Mutations in a minibinder against a Paenibacillus albiflavus DUF3221 protein

The binder covers a surface of the DUF3221 domain-containing protein from Paenibacillus albiflavus made of strands, neighbouring loops and the C-terminal tail, where hydrophobic side chains lie among polar and charged ones. The 84-residue minibinder meets it with two helices and a loop. All structures and binding effects here are calculated estimates that experiments have yet to confirm.

Target sequence: MLIMLLITSACNSLSSFNTTIDSISKNEIVVNCSDVINKGKKQANSIGYLCTVDINKSTVFKDISDNPLTLEDFSSGNLIRIVLSTPQPISEKNRRFEVAEIILIKDKVIE

Starting binder sequence: SDDLSAKEIMILLVKAYDEAEELMKKYPDNKKVQKKLRKLAKQFQKLLMGFPPPDDNDPEKEKYIKKASKAAIEEFERFKAKLQ

In silico complex, binder last:
């Protein structure tokens, strides 16, 4: 029978990235995704972008040491890592996605 | 062993960041100390933002950021020793 070598390359897809929280509401978190969207662009001082991260019943909240957290432990200005439910491209036109994990790295960043 | 994981180094960076913030509270009127601690804290922040996720599969970027992170932590430790 035919032997198939399936090589999947997700070169343009992201599964996770680090960012800061802009705002939090009941079922979504708005984050700064400027660095992710502007990656590889030649323009200096790239345009600022925000992304919407949808929370669902399976979303895991924790800190960098794997201690469990809840949504109430997060606030604007937190430095976090987002793990997407599904690897996907993040671009100007694709700025909304579901999250599997949100990991608190640092509670407040210096401007 | 000298081979700390990315996660372990990130935890050390957060600890150093927290300590720098506490030291800023301890020396509120010392402009030179405030300036140095703010510079170090911004460096820790930049490194934390730049750490690749575990599934990024970019070992050269990870190696670079680990090395830069250890150097930044060492610089902070040397600065703390001068404050004593």
């Amino acid at each position: 029978m035919l032997i198939m070598l399936l090589i999947t390359s997700a070169c343009n897809s992201l599964s996770s990235f680090n960012t800061t929280i802009d705002s939090i509401s009941k079922n979504e978190i708005v984050v700064n995704c400027s660095d992710v969207i502007n990656k590889g662009k030649k323009q200096a001082n790239s345009i600022g972008y925000l992304c919407t991260v949808d929370i669902n019943k399976s979303t895991v909240f924790k800190d960098i040491s794997d201690n469990p957290l809840t949504l109430e432990d997060f606030s604007s200005g937190n430095l976090i890592r987002i793990v997407l439910s599904t690897p996907q491209p993040i671009s100007e036109k694709n700025r909304r996605f579901e999250v599997a994990e949100i990991i608190l790295i640092k509670d407040k960043v210096i401007e | 062993s000298d081979d700390l994981s990315a996660k372990e180094i990130m935890i050390l960076l957060v600890k150093a960041y927290d300590e720098a913030e506490e030291l800023m509270k301890k020396y509120p009127d010392n402009k030179k100390v405030q300036k140095k601690l703010r510079k170090l804290a911004k460096q820790f922040q930049k490194l934390l933002m730049g750490f690749p996720p575990p599934d990024d599969n970019d070992p050269e970027k990870e190696k670079y950021i680990k090395k830069a992170s250890k150097a930044a932590i060492e610089e902070f430790e040397r600065f703390k020793a001068k404050l004593q």

Mutations are always in the binder. Each design is compared with the parent, the best design up to that point.

Lys7Asp + Tyr17Pro alters the first helix, where Lys7 forms a salt bridge with target Asp66, and Tyr17 lies against target Lys106 and Ile110 and hydrogen-bonds to the Ile110 backbone. The design is predicted to bind much more weakly. The bridge and hydrogen bond disappear, as do hydrophobic contacts from binder Met10 and Ile11. Both the charge reversal and a helix-distorting proline could contribute.

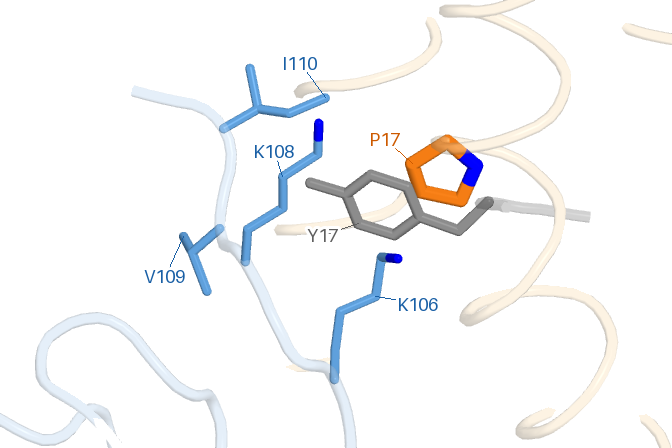
Tyr17Pro beside target Lys106, Val109 and Ile110, with the old side chain gray, the new one orange and target residues blue. In every panel, a dashed line is a polar contact in that particular model; the text goes by what most predictions agree on, which may be fewer bonds.

Tyr17Phe + Gln45Arg removes the tyrosine hydroxyl and replaces a second-helix glutamine that touches target Val109 and hydrogen-bonds to the target Ile110 backbone. Predicted binding is about the same, and the parent stays. Phe17 rests against target Lys106 and Val109, while Arg45 only grazes the surface. Both hydrogen bonds to Ile110 are gone, suggesting that they are dispensable in this combination.

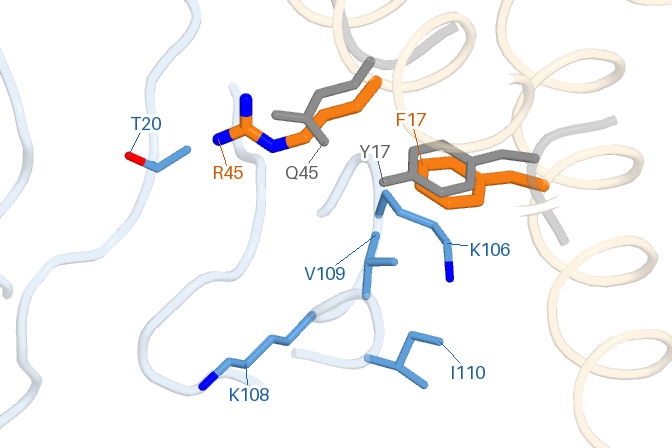
Tyr17Phe and Gln45Arg with target Thr20, Lys106, Val109 and Ile110.

In Met10Asp + Phe51Trp, the original methionine contacts target Ile105, and the loop phenylalanine makes backbone hydrogen bonds to target Asn18 and Arg81. This design is predicted to bind more weakly. Asp10 leaves Ile105, and Trp51 meets target Asp35 but loses those bonds. A short, charged side chain probably substitutes poorly for methionine, and the larger ring may displace the loop.

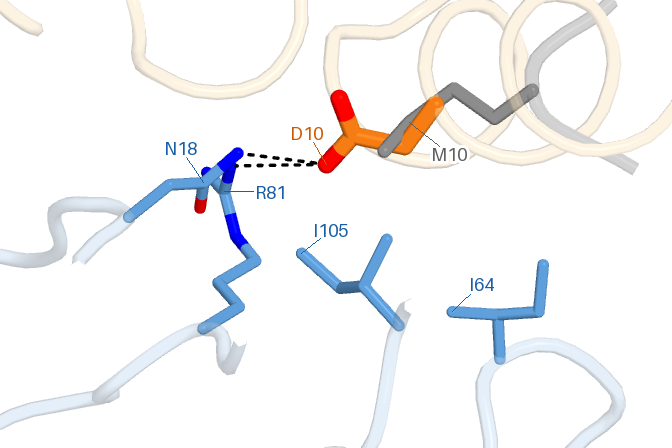
Met10Asp near target Asn18, Ile64, Arg81 and Ile105.

Tyr17Asn + Glu21Phe changes the tyrosine again, along with a first-helix glutamate that forms a salt bridge with target Lys106. The pair is predicted to bind more weakly. Asn17 hydrogen-bonds to the backbone of target Lys108, and Phe21 lies along target Lys108, Val109 and Ile110. These gains apparently fail to make up for the ring at 17 and the charge at 21.

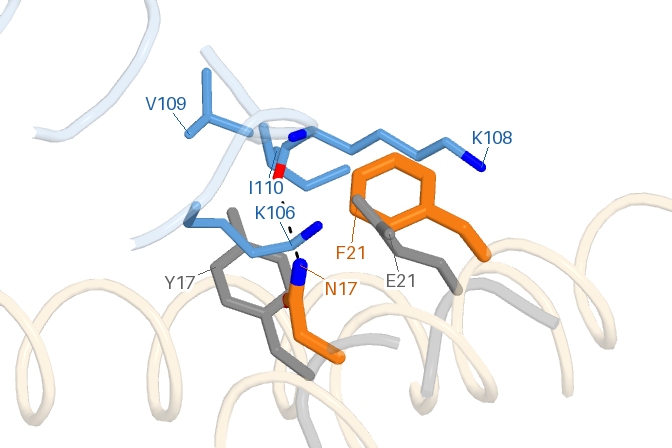
Tyr17Asn and Glu21Phe with target Lys106, Lys108, Val109 and Ile110.

Glu21Pro + Gln45Met replaces the same glutamate and the glutamine beside target Val109. The result is predicted to bind much more weakly. Met45 reaches target Leu79 and Val109, but Pro21 makes no lasting contact, and binder Leu48 leaves target Ile105. The missing salt bridge and a proline within the helix are plausible causes, although the methionine's effect cannot be separated.

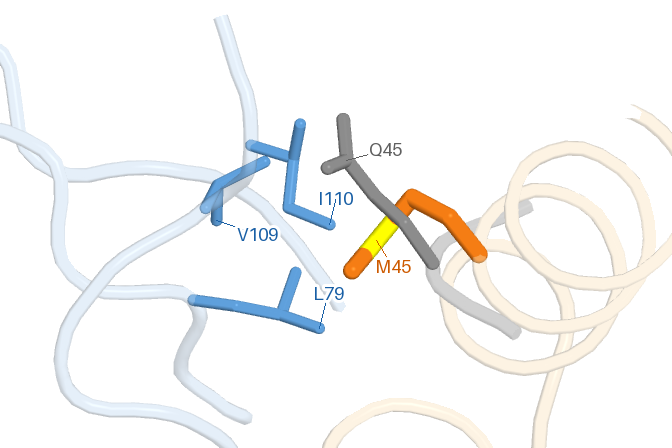
Gln45Met with target Leu79, Val109 and Ile110.

Gln45Val + Leu48Tyr pairs another substitution of the glutamine with one at Leu48, which sits against target Leu79 and Ile105 and makes a backbone hydrogen bond to target Asn18. This combination is predicted to bind much more weakly. Val45 still touches Val109, but Tyr48 keeps only Ile105, which binder Met10 and Val14 no longer reach. The bulky ring may crowd this hydrophobic cluster.

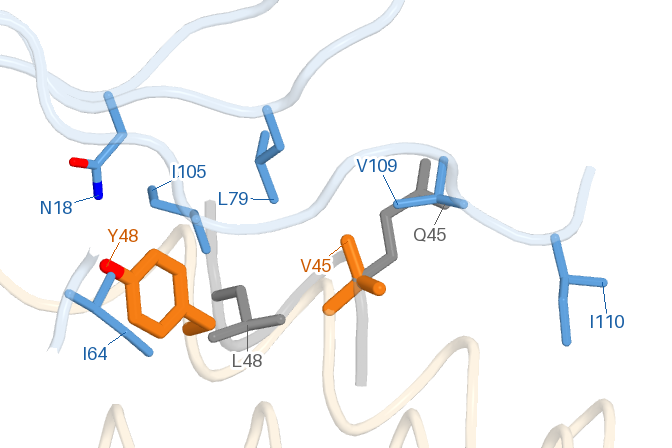
Leu48Tyr and Gln45Val with target Asn18, Leu79, Ile105 and Val109.

Ala41Val + Pro54Glu changes a second-helix residue that grazes target Ile110 and a loop residue that grazes target Arg81. The design is predicted to bind about as tightly as the parent, which is retained. Val41 settles against Ile110 while binder Tyr17 and Lys42 lose their packing there, perhaps an even exchange. Glu54 forms no salt bridge with Arg81.

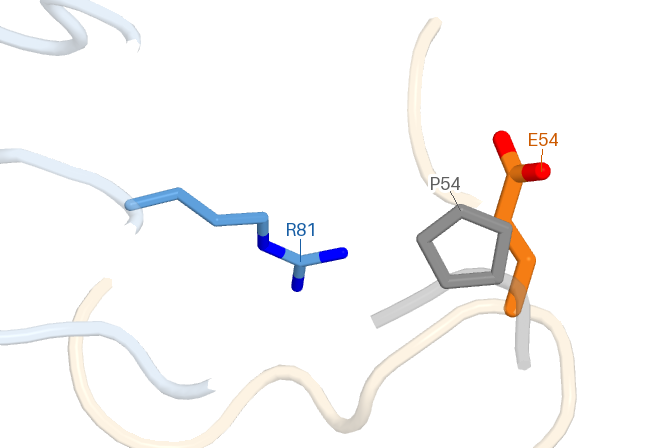
Pro54Glu near target Arg81.

Gln45Thr + Phe51Met replaces the glutamine at target Val109 and Ile110, and the phenylalanine whose backbone bonds to target Asn18 and Arg81. It is predicted to bind more tightly and becomes the parent. Thr45 keeps the Val109 contact without the hydrogen bond, and Met51 preserves both backbone bonds. Binder Tyr17 gains target Val109, while binder Met24 and Ala41 take over from Lys42 at Ile110. Closer hydrophobic packing around the tail may explain the gain, but neither mutation is tested alone.

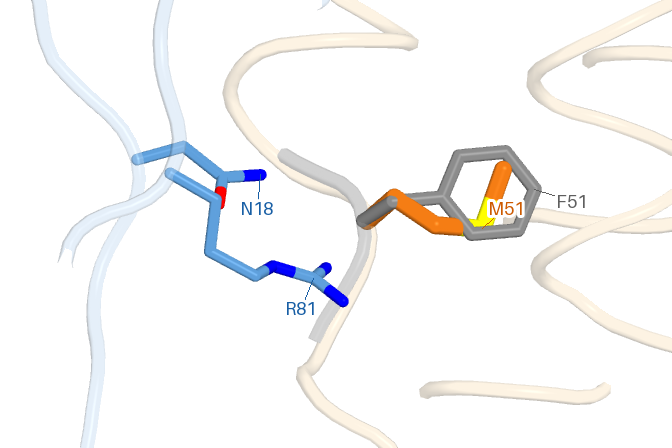
Phe51Met with target Asn18 and Arg81.

Met10Glu + Glu21Pro revisits the first-helix contacts with target Ile105 and Lys106. The design is predicted to bind much more weakly. Glu10 touches target Ile64 and forms a salt bridge with target Arg81, but leaves Ile105. Pro21 touches target Ile110 and cannot pair with Lys106. The new bridge seems insufficient to offset these losses and the likely helix distortion.

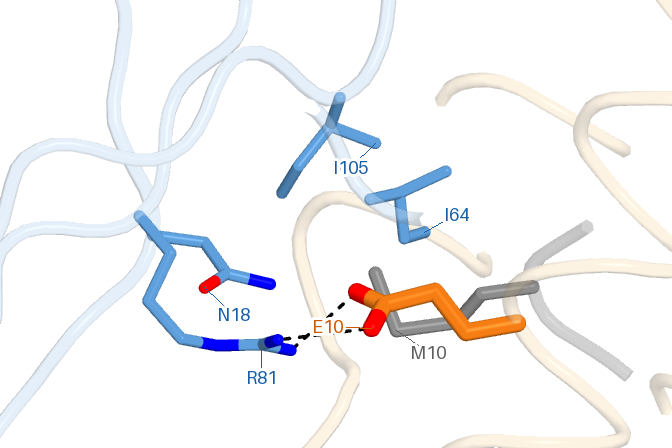
Met10Glu with target Asn18, Ile64, Arg81 and Ile105.

Glu21Asn + Leu48Met neutralizes the partner of target Lys106 and changes the leucine that spans target Leu79 and Ile105. Together they yield a design predicted to bind much more weakly. Asn21 makes no salt bridge. Met48 keeps Leu79 and its backbone bond, but both it and binder Val14 lose Ile105. Leucine's branched shape may matter here as well as its hydrophobicity.

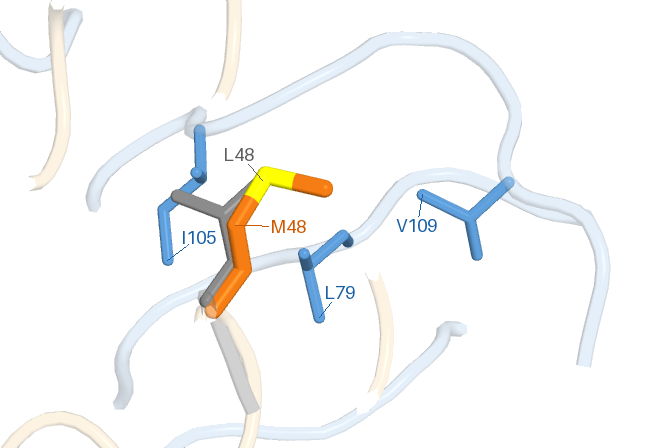
Leu48Met with target Leu79, Ile105 and Val109.

Glu21Ser + Pro52Thr replaces the glutamate paired with target Lys106 and a loop proline whose backbone hydrogen-bonds to target Arg81. This variant is predicted to bind much more weakly. Ser21 only brushes target Ile110, and Thr52 only brushes Arg81. Losing the salt bridge probably costs binding, and threonine may also loosen a loop that proline holds in shape.

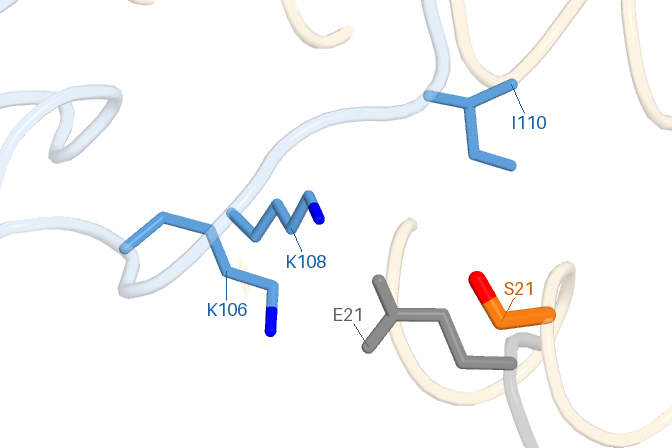
Glu21Ser near target Lys106, Lys108 and Ile110.

Thr45Lys + Met49Asn alters the second helix, where Thr45 touches target Val109 and Met49 lies across target Asn18, Thr19 and Leu79. The design is predicted to bind much more weakly. Lys45 keeps Val109 and hydrogen-bonds to the target Ile110 backbone. Asn49 keeps Leu79 and hydrogen-bonds to target Asp35, but leaves Asn18 and Thr19. The added bonds may be poor compensation for methionine's broad nonpolar coverage.

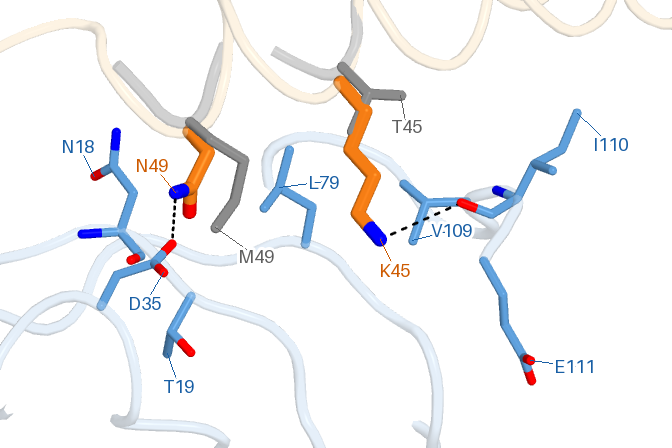
Met49Asn and Thr45Lys with target Asn18, Thr19, Asp35, Leu79, Val109 and Ile110.

Pro53Gly + Asp55Glu changes the loop. In this parent, Pro53 lightly touches target Ser16 and Arg81, and Asp55 has no persistent contact. The design is predicted to bind more tightly and becomes the parent. Glu55 lies against target Ser15, Ser16 and Val83, and both it and binder Asp56 hydrogen-bonds to Ser16. Glycine's flexibility and glutamate's longer reach may together let the loop settle onto the strand.

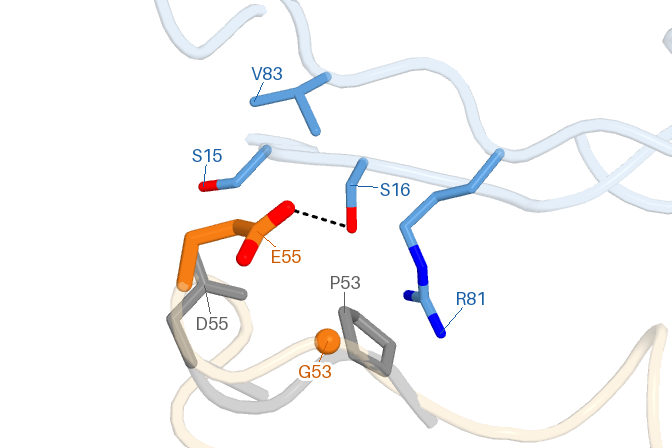
Asp55Glu and Pro53Gly with target Ser15, Ser16, Arg81 and Val83.

Leu48Tyr + Gly53Glu replaces the leucine against target Leu79 and Ile105, and the new glycine at the fringe of target Arg81. The outcome is a design predicted to bind much more weakly. Its placement on the target is too uncertain for contacts to explain the result, though the outcome agrees with the earlier design carrying Tyr48.

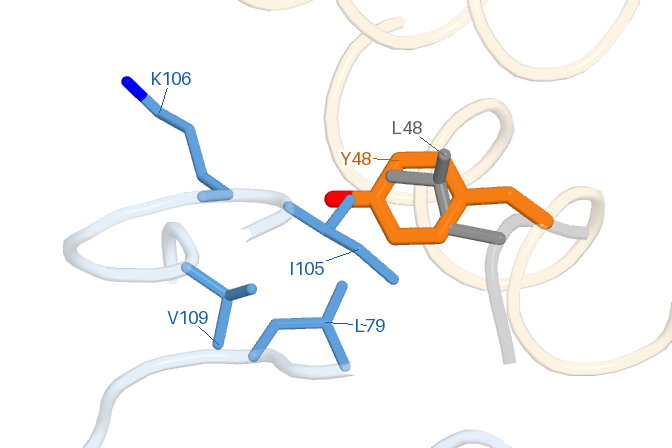
Leu48Tyr with target Leu79, Ile105, Lys106 and Val109.

Asp2Leu + Asp18Glu changes an N-terminal residue with no regular target contact and a first-helix aspartate that forms a salt bridge with target Lys106. Predicted binding is essentially unchanged, so the parent stays. Leu2 also makes no lasting contact, and Glu18 only skims Lys106. This bridge may be expendable while binder Glu21 still pairs with the same lysine.

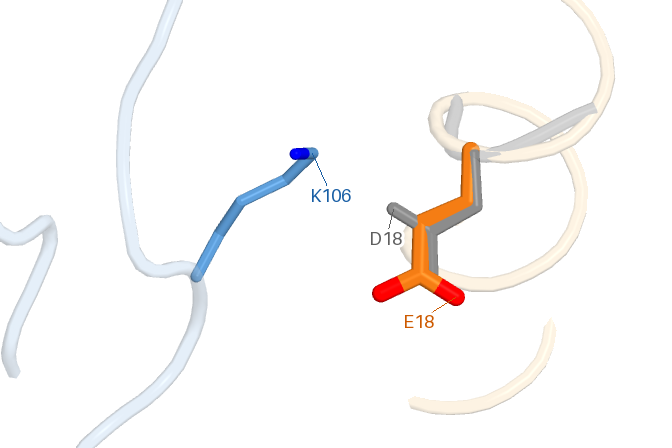
Asp18Glu near target Lys106.

Lys7Arg + Asp18Glu repeats that aspartate mutation and replaces the lysine paired with target Asp66. The design is predicted to bind about equally well, and the parent is again kept. Arg7 retains the salt bridge and adds hydrogen bonds to the backbones of target Ile64 and Ser65, while Glu18 again only skims target Lys106. The extra bonds bring no evident benefit, possibly because they replace bonds to water.

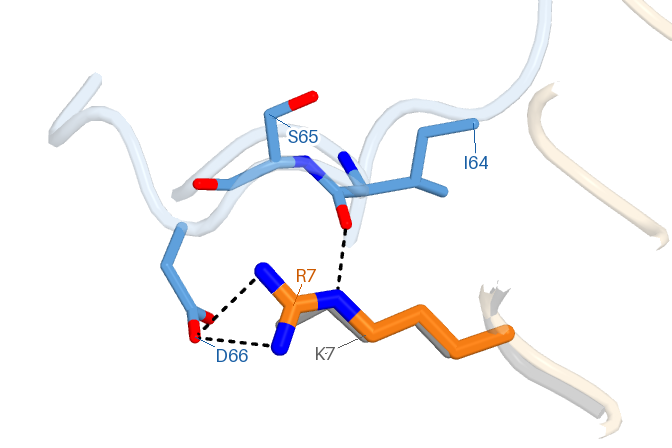
Lys7Arg with target Ile64, Ser65 and Asp66.

Met24Lys + Pro52Asp replaces a first-helix methionine resting against target Ile110 and the loop proline, which in this parent only grazes target Arg81. The design is predicted to bind much more weakly. Asp52 forms a salt bridge with target Lys39, but Lys24 scarcely reaches Ile110, and binder Met10 and Leu48 lose target Ile105. A rearranged loop or poorer coverage of the tail could have shifted the helices.

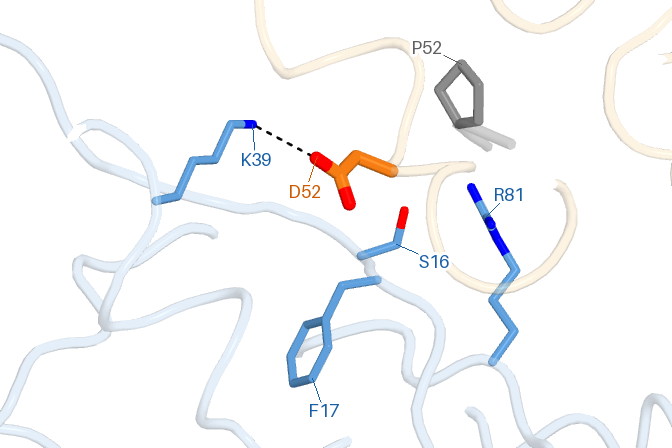
Pro52Asp with target Ser16, Phe17, Lys39 and Arg81.

The best design overall carries Gln45Thr + Phe51Met + Pro53Gly + Asp55Glu. It is predicted to bind much more tightly than the starting binder, with a confidently modelled interface.

Final binder sequence: SDDLSAKEIMILLVKAYDEAEELMKKYPDNKKVQKKLRKLAKQFTKLLMGMPGPEDNDPEKEKYIKKASKAAIEEFERFKAKLQ

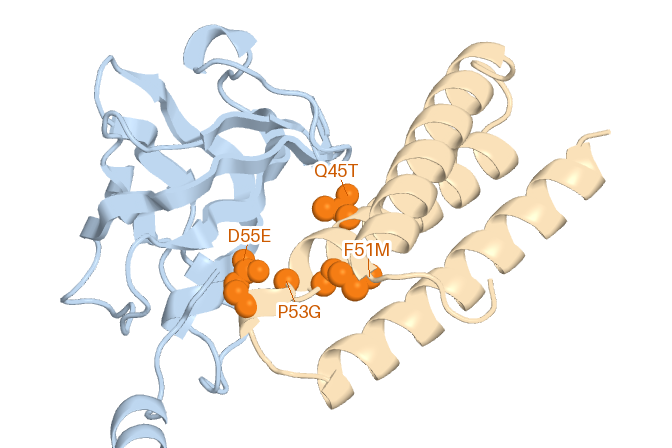
The final complex, with the target pale blue, the binder pale orange and side chains that differ from the start as orange spheres.

Because mutations come in pairs, preferences at single positions are inferences. The predictions favor a hydrophobic centre, with binder Met10, Val14 and Leu48 around target Ile105, Leu48 and Met49 over target Leu79, and Ile11 against target Ile64. At the target's tail, they favor an aromatic ring at binder position 17, Met24 and a compact Thr45 covering Val109 and Ile110. Binder Glu21 pairs with target Lys106, and either lysine or arginine at 7 suits target Asp66. In the binder loop, the favored arrangement has Met51 bonding through its backbone to target Asn18 and Arg81, followed by Pro52, a flexible Gly53, and Glu55 and Asp56 reaching target Ser16.

The predictions disfavor prolines in the first helix, acidic residues at binder position 10, tyrosine or methionine at 48, asparagine at 49, and replacing Glu21 or Pro52. New hydrogen bonds or salt bridges generally do not improve predicted binding when hydrophobic coverage is lost alongside them.